# Redesigning a nanobody against a DUF559 domain-containing protein

The target was a DUF559 domain-containing protein: MAHSNINPKTRTRAQTLRRELTKAEQEMWDLLRDFRPRGARFRRETPIGPYIADFAWLSAKIIIEVDGHSHETNDGRRHDKQRDAWLRSQGFKVLRFDNDQVLDNSDYIFITLEAAISRFLKSEGATP

The starting nanobody, numbered sequentially like the target, was: EVQLVESGGGLVQAGGSLRLSCVASGIIDDDDAIAWYRQPPGNERDWVATIYKQLRAYADSVKGRFTVSRDNAKNTLYLQMNSLEPEDTATYYCWDFFDEIWGQGTLVTVSS

The two are predicted to dock like this:
């Protein structure tokens, strides 16, 4: 829907979720903001079907997920696989990073983001 | 559909070198993003290196020892592995980022 009249309860939940971003999610958000001048339009905590994506650029169908490994054992991995499979069935490209990768391996994050974002920006320039 | 085939794995002593190859069945060029991953025995698959256009990125554990490269005329990517350590023992996979296709893997064993 083009209208985004958010009631006060929904706005408060969104504010709470944004304030509780982990250090790794904050680092990712900062990196994603560096792509905004090039046309990237990521939003935080984006609802998509039954899930809330950490970061999503809906028109490009790109989702970025930042995971904590410490509490996600076998059950968390199964949920992540089911979630990713569903999102991919809807046409999304899902980029999943561990907290450690985001905090400690900026080269991996940058080259991965560069590839995904550049591919879409080239195709957007060629289509209405 | 692109198929990826890794080769060049084997047994090597610590301090040695190996060059892995990843041959693509389709045409690859600079706009393709290809990565190397490795899966140590009993562990999850870990990222090693990525090549995309002029960009190359490496996991901290392999920086300075591994070099990723591409020969588009041969539809082949390479992973040059120098100064190998026992902790580098793993099955090495190449991964096509856009098509989301894995190769079958090549085993590298580094003995002390």
């Amino acid at each position: 829907m083009a209208h985004s009249n958010i009631n006060p309860k929904t706005r408060t939940r969104a504010q709470t979720l944004r304030r509780e971003l982990t250090k790794a999610e904050q680092e990712m958000w900062d990196l994603l903001r560096d792509f905004r001048p090039r046309g990237a339009r990521f939003r935080r905590e984006t609802p998509i079907g039954p899930y809330i994506a950490d970061f999503a650029w809906l028109s490009a169908k790109i989702i970025i997920e930042v995971d904590g490994h410490s509490h996600e054992t076998n059950d968390g991995r199964r949920h992540d696989k089911q979630r990713d499979a569903w999102l991919r069935s809807q046409g999304f490209k899902v980029l999943r990073f561990d907290n450690d990768q985001v905090l400690d391996n900026s080269d991996y994050i940058f080259i991965t983001l560069e590839a995904a974002i550049s591919r879409f920006l080239k195709s957007e320039g060629a289509t209405p | 559909e692109v198929q990826l085939v890794e080769s060049g794995g084997g047994l090597v002593q610590a301090g040695g070198s190996l060059r892995l190859s990843c041959v693509a069945s389709g045409i690859i060029d600079d706009d393709d993003a290809i990565a190397w991953y490795r899966q140590p025995p009993g562990n999850e698959r870990d990222w090693v290196a990525t090549i995309y256009k002029q960009l190359r990125a490496y996991a901290d554990s392999v920086k300075g020892r591994f070099t990723v490269s591409r020969d588009n005329a041969k539809n082949t990517l390479y992973l040059q592995m120098n100064s190998l350590e026992p902790e580098d023992t793993a099955t090495y996979y190449c991964w096509d980022f856009f098509d989301e296709i894995w190769g079958q893997g090549t085993l590298v064993t580094v003995s002390s």

All structures and binding effects described here are computed predictions, not experimental findings.

## D32→G/T50→N/I51→L/A57→V

A note on D32→G/T50→N/I51→L/A57→V: predicted binding went down sharply. In the binder's CDR2 loop, T50 and A57 had rested against target I111, while D32 and I51 only grazed the target. Polar asparagine may have suited that greasy isoleucine poorly, but the variant could not be placed reliably. The starting sequence remained the working design.

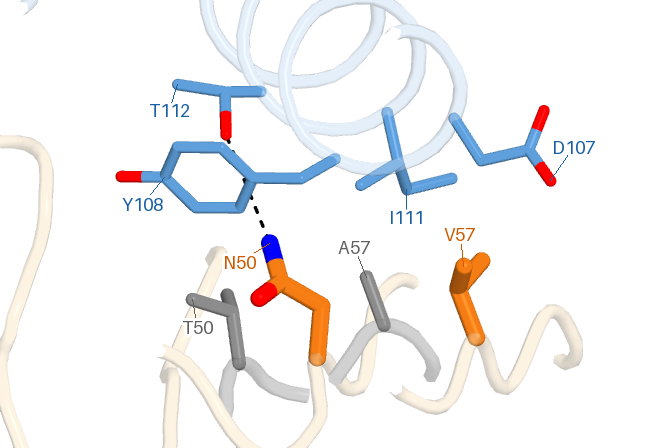
A57→V and T50→N near target D107, Y108 and I111, with old side chains gray, new ones orange and target residues blue. The close-ups each come from a single predicted structure, whose polar contacts are dashed; the text follows the consensus of the predictions, so the two can differ.

## R56→T/F98→L

What R56→T/F98→L did to predicted binding was reduce it greatly. Binder F98, in CDR3, had lain against target A115 and R119, whereas R56 only brushed target I111. With no dependable model of the new complex, neither swap could be singled out.

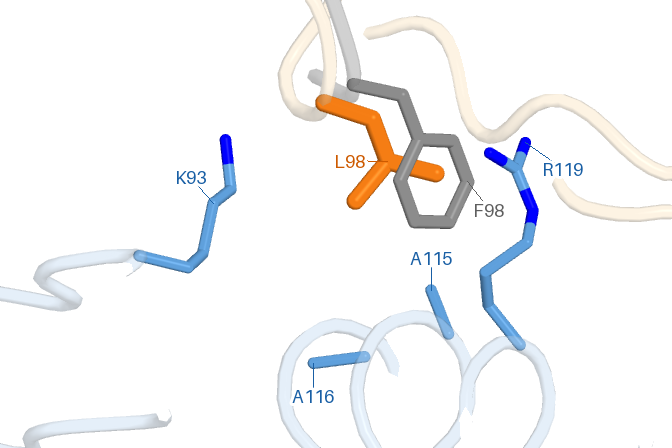
F98→L overlaid on the working design's pose, beside target A115 and R119.

## T50→L/Y52→D/A57→P/F98→Y

Once T50→L/Y52→D/A57→P/F98→Y was in the sequence, computed affinity was far lower. Binder Y52 had covered target I111, E114 and A115. The new arrangement was uncertain, but aspartate may have repelled target E114, and proline could have strained the binder's backbone.

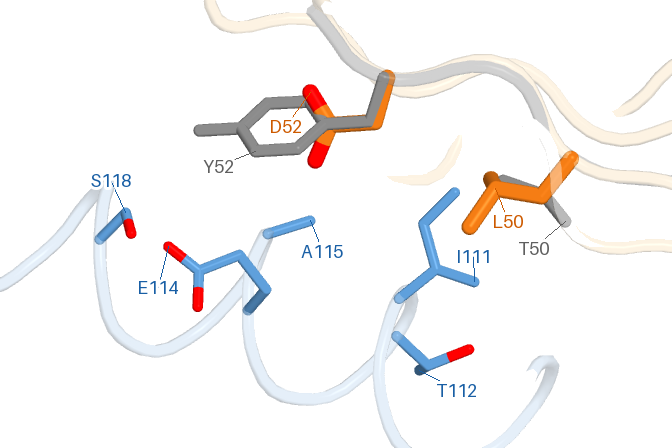
Y52→D and T50→L superimposed on the earlier pose, near target I111, E114 and A115.

## D31→E/Y58→Q/F97→I/F98→R

With D31→E/Y58→Q/F97→I/F98→R, modelled binding fell steeply. Binder F97 had nestled among target K93, L95, T112, A115 and A116, its backbone hydrogen-bonded to that lysine. No clear binding mode emerged, though arginine at binder position 98 might have been repelled by target R119.

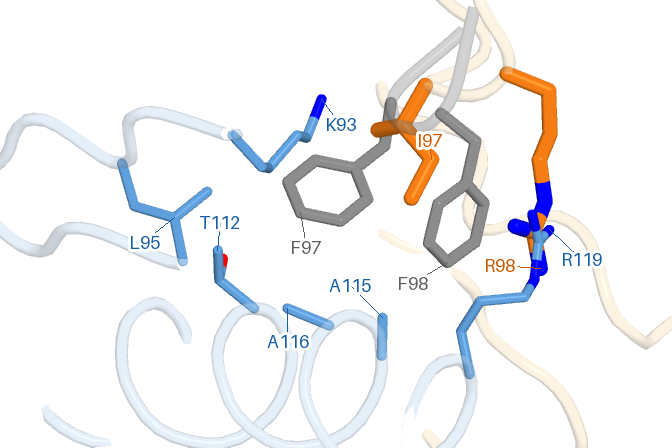
F97→I and F98→R laid over the earlier pose, with target K93, L95 and R119.

## D31→T/E100→R

The predicted effect of D31→T/E100→R was to weaken binding severely. Binder D31 had formed a salt bridge with target K122, and binder E100 with target R88 and K93. Removing one acid and reversing the other's charge plausibly spoiled that match, although the new contacts were unresolved.

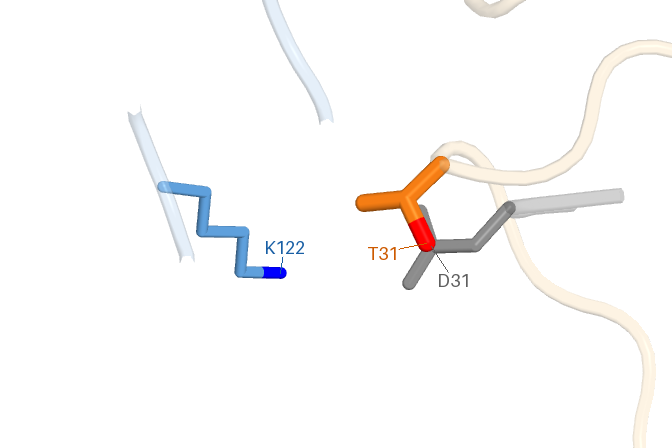
D31→T beside target K122.

## D32→F/F97→G/F98→W/E100→L

With D32→F/F97→G/F98→W/E100→L in place, expected affinity was lower. Glycine left no side chain to fill the space by target L95 and T112, and leucine could not form binder E100's salt bridges. The pose was too uncertain to explain why this loss was milder than the earlier ones.

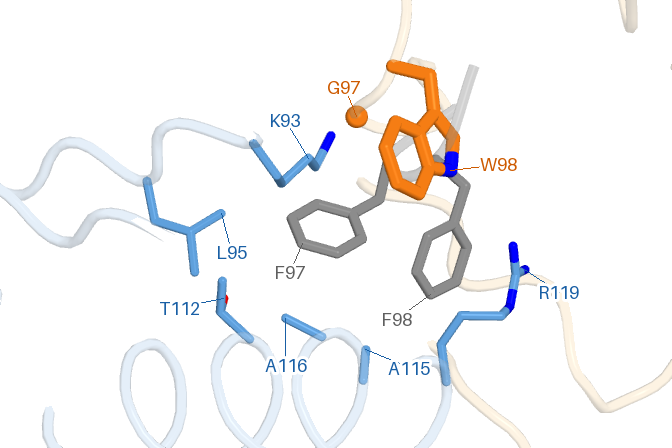
F98→W and F97→G overlaid on the earlier pose, near target L95, T112 and R119.

## F98→N/E100→Q

For F98→N/E100→Q, predicted binding went far down. Neutral amides replaced both the ring against target A115 and R119 and the acid facing target R88 and K93. Lost hydrophobic contact was a possible cause, with no trustworthy structure to check it against.

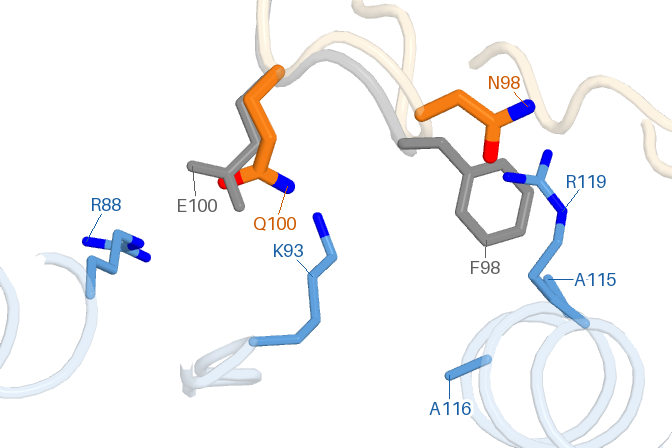
F98→N and E100→Q placed on the earlier pose, with target R88, K93, A115 and R119.

## Y58→F/F97→T/F98→D

What Y58→F/F97→T/F98→D did to computed binding was cut it heavily. Binder Y58 had only skimmed target N105. The complex was poorly defined, but trading both CDR3 rings for small polar groups probably left the hydrophobic surface around target A115 uncovered.

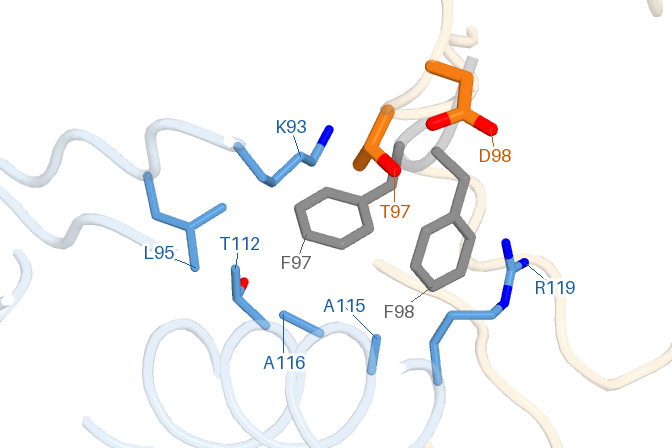
F97→T and F98→D superimposed on the earlier pose, by target A115, A116 and R119.

## I51→M/Y52→Q/F97→H/F98→I

Once I51→M/Y52→Q/F97→H/F98→I went in, predicted affinity was much lower. Binder Y52, F97 and F98 had all met target A115, and the first two became more polar. That may have weakened the packing, though the variant found no convincing fit.

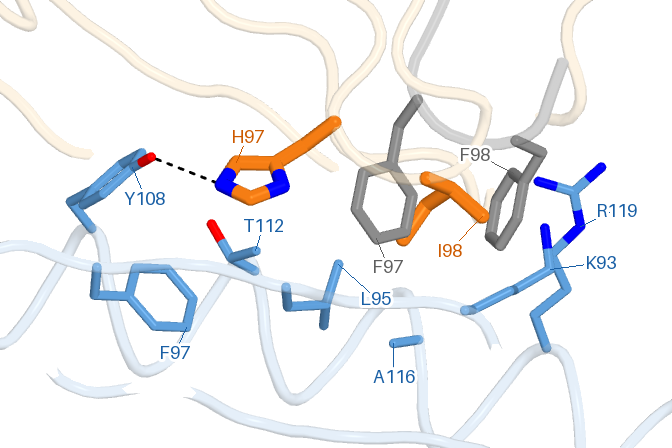
Binder swaps F97→H and F98→I near target K93, Y108, R119 and the target's own F97.

## K53→S/A57→L/F98→Y

A note on K53→S/A57→L/F98→Y: modelled binding dropped a long way. Binder K53 had no lasting partner, but A57 had sat against target D107 and I111, where leucine may have been too bulky. The placement was unreliable, so the role of tyrosine's added hydroxyl stayed open.

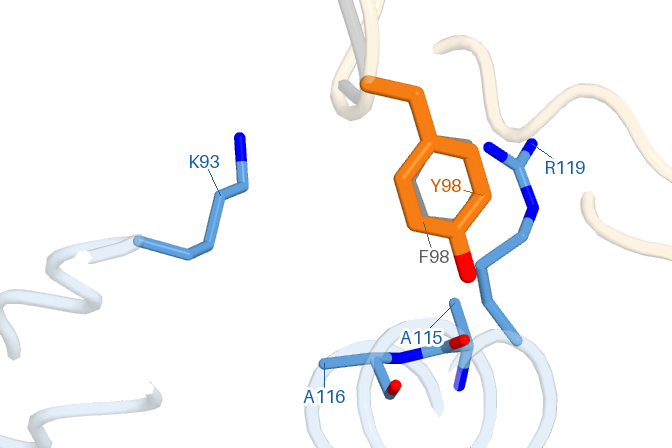
F98→Y laid onto the earlier pose, near target A115, A116 and R119.

## K53→R/F98→L

Relative to the working design, still the starting sequence, K53→R/F98→L reduced predicted binding. Binder R53 just reached target S118. L98 kept its predecessor's contact with target R119, traded target A115 for A116, and made a backbone hydrogen bond to target K93. Meanwhile, binder F97 lost target A115 and A116, suggesting that CDR3 sat less snugly on the helix.

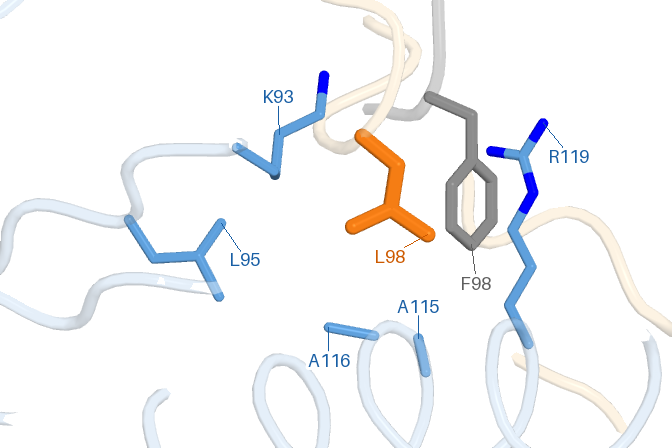
F98→L among target K93, A115, A116 and R119.

## A33→L/T50→I

Once A33→L/T50→I was in the sequence, predicted affinity was higher. In CDR1, binder A33 had hardly reached target A115, whereas leucine pressed against both A115 and I111. Binder I50 held on to target I111 and added Y108, which also gained a hydrogen bond from the binder's framework Y37.

Fuller hydrophobic coverage of the helix apparently outweighed the losses, including binder K63's salt bridge to target D107 and binder L55's contact with target E114. This became the working design.

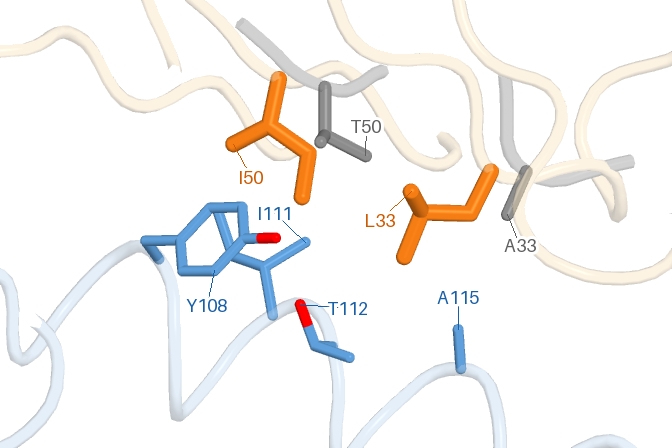
T50→I and A33→L with target Y108, I111 and A115.

## D31→N/Y52→L/E100→R

With D31→N/Y52→L/E100→R, computed binding went down sharply. Binder L52 still covered target E114 and A115, but N31 gave up the salt bridge to target K122 and a backbone hydrogen bond to target R119. Binder R100 put a positive charge beside target R88, and binder F97 lost its hydrogen bond to target K93. Charge mismatch seemed the likeliest cause, and the swaps were dropped.

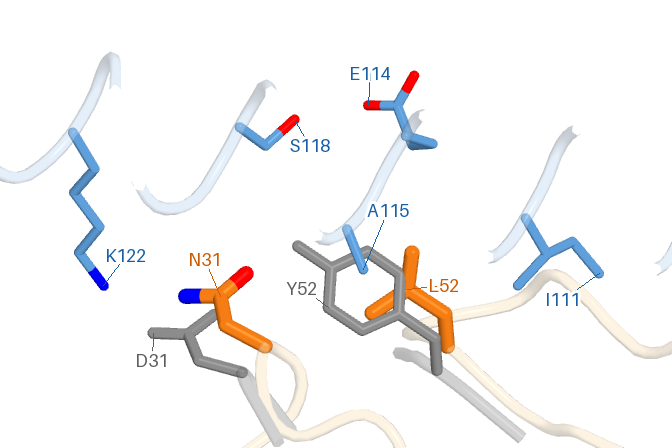
Y52→L and D31→N near target E114, A115 and K122.

## K53→R/F97→I/F98→L

What K53→R/F97→I/F98→L did to predicted binding was improve it. Binder I97 left the phenylalanine's site for target Y108. L98 took over the backbone hydrogen bond to target K93 while lying against target A115, A116 and R119. Binder D99 replaced D32 as that arginine's salt-bridge partner, and R53 made only glancing contacts.

K53→R/F98→L had fared worse before, so F97→I, the inherited A33→L/T50→I, or both may have let CDR3 settle differently. All three swaps joined the working design.

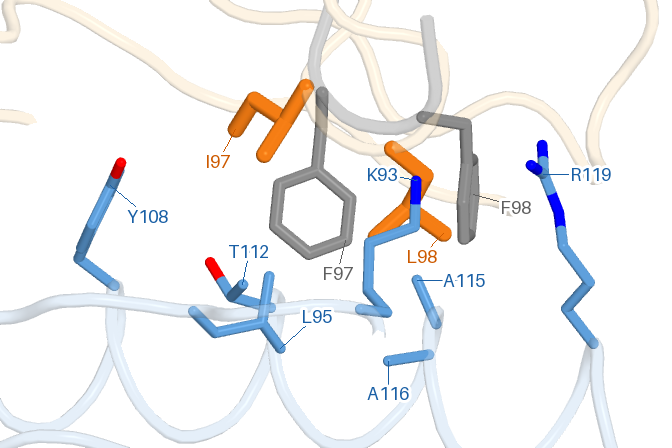
F98→L and F97→I among target K93, Y108, A116 and R119.

## D32→M/L33→N/D99→Q

After D32→M/L33→N/D99→Q, expected affinity was far lower. Binder position 32 still only grazed target R119, but N33 lost target T112, and Q99 could not keep the salt bridge to target R119. Either loss could have mattered, and the working design stood.

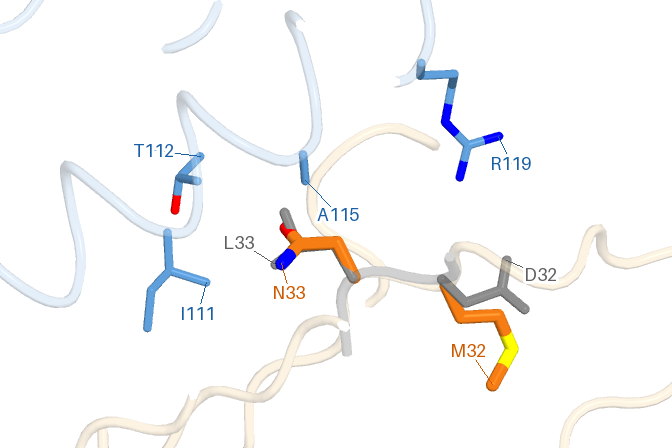
L33→N and D32→M beside target T112, A115 and R119.

## L33→Y/A57→L

For L33→Y/A57→L, modelled binding fell steeply. Binder L33 had fitted against target T112 and A115, and binder A57 against target D107. Both replacements were larger, so crowding was plausible, though no firm pose showed it. Neither was kept.

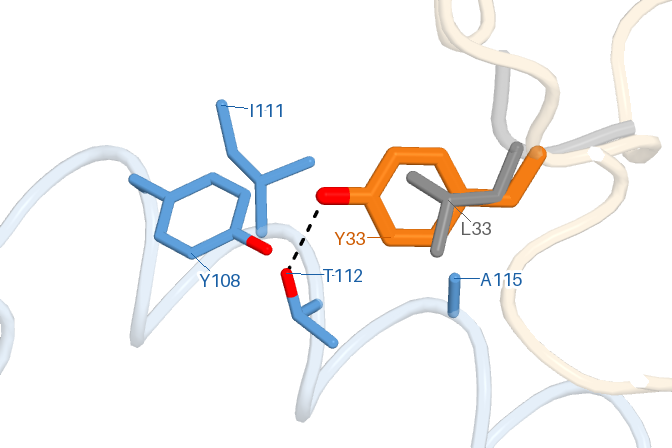
L33→Y near target I111, T112 and A115.

## D32→N/Q54→D/R56→I/E100→D

The effect of D32→N/Q54→D/R56→I/E100→D was to improve predicted binding. Binder N32, D54 and D100 had no stable partners, and I56 brushed target I111 as arginine had. The salt bridge to target R88 disappeared, while binder L55 regained target E114. These contacts did not readily explain the gain, but the swaps were carried forward.

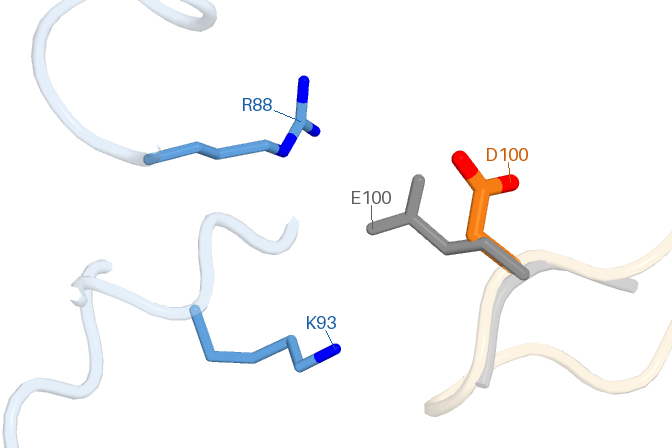
E100→D with target R88 and K93.

## The final design and what this target wants

The best design combined A33→L/T50→I, K53→R/F97→I/F98→L and D32→N/Q54→D/R56→I/E100→D, and was predicted to bind far better than the start.

Its sequence was: EVQLVESGGGLVQAGGSLRLSCVASGIIDDDNLIAWYRQPPGNERDWVAIIYRDLIAYADSVKGRFTVSRDNAKNTLYLQMNSLEPEDTATYYCWDILDDIWGQGTLVTVSS

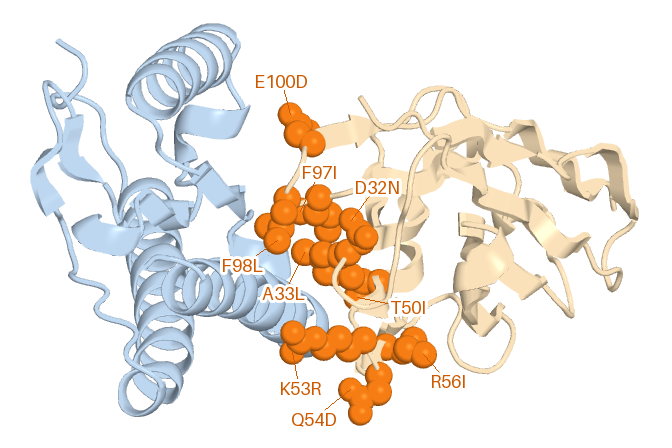
The final complex, with the target pale blue, the binder pale orange and side chains that differ from the start as orange spheres.

The predictions favored hydrophobic coverage of the target helix from Y108 to R119. On the binder, that meant medium aliphatic side chains at L33 and I50, supported by Y52, L55 and a small A57. Framework residues Y37 and W47 added aromatic packing and hydrogen bonds to target Y108 and N105, respectively. In CDR3, the best arrangement paired I97 with L98, whose backbone bonded to target K93.

Around that core, the predictions favored acids at binder positions 31 and 99, facing target K122 and R119. The salt bridge from binder position 100 was dispensable, but both designs with arginine there fared far worse.

Because swaps always came in groups, no single one was proven responsible. Still, the predictions argued against small polar or charged side chains at binder positions 97 and 98, anything bigger than alanine at 57, asparagine or tyrosine at 33, and positive charge facing target R88.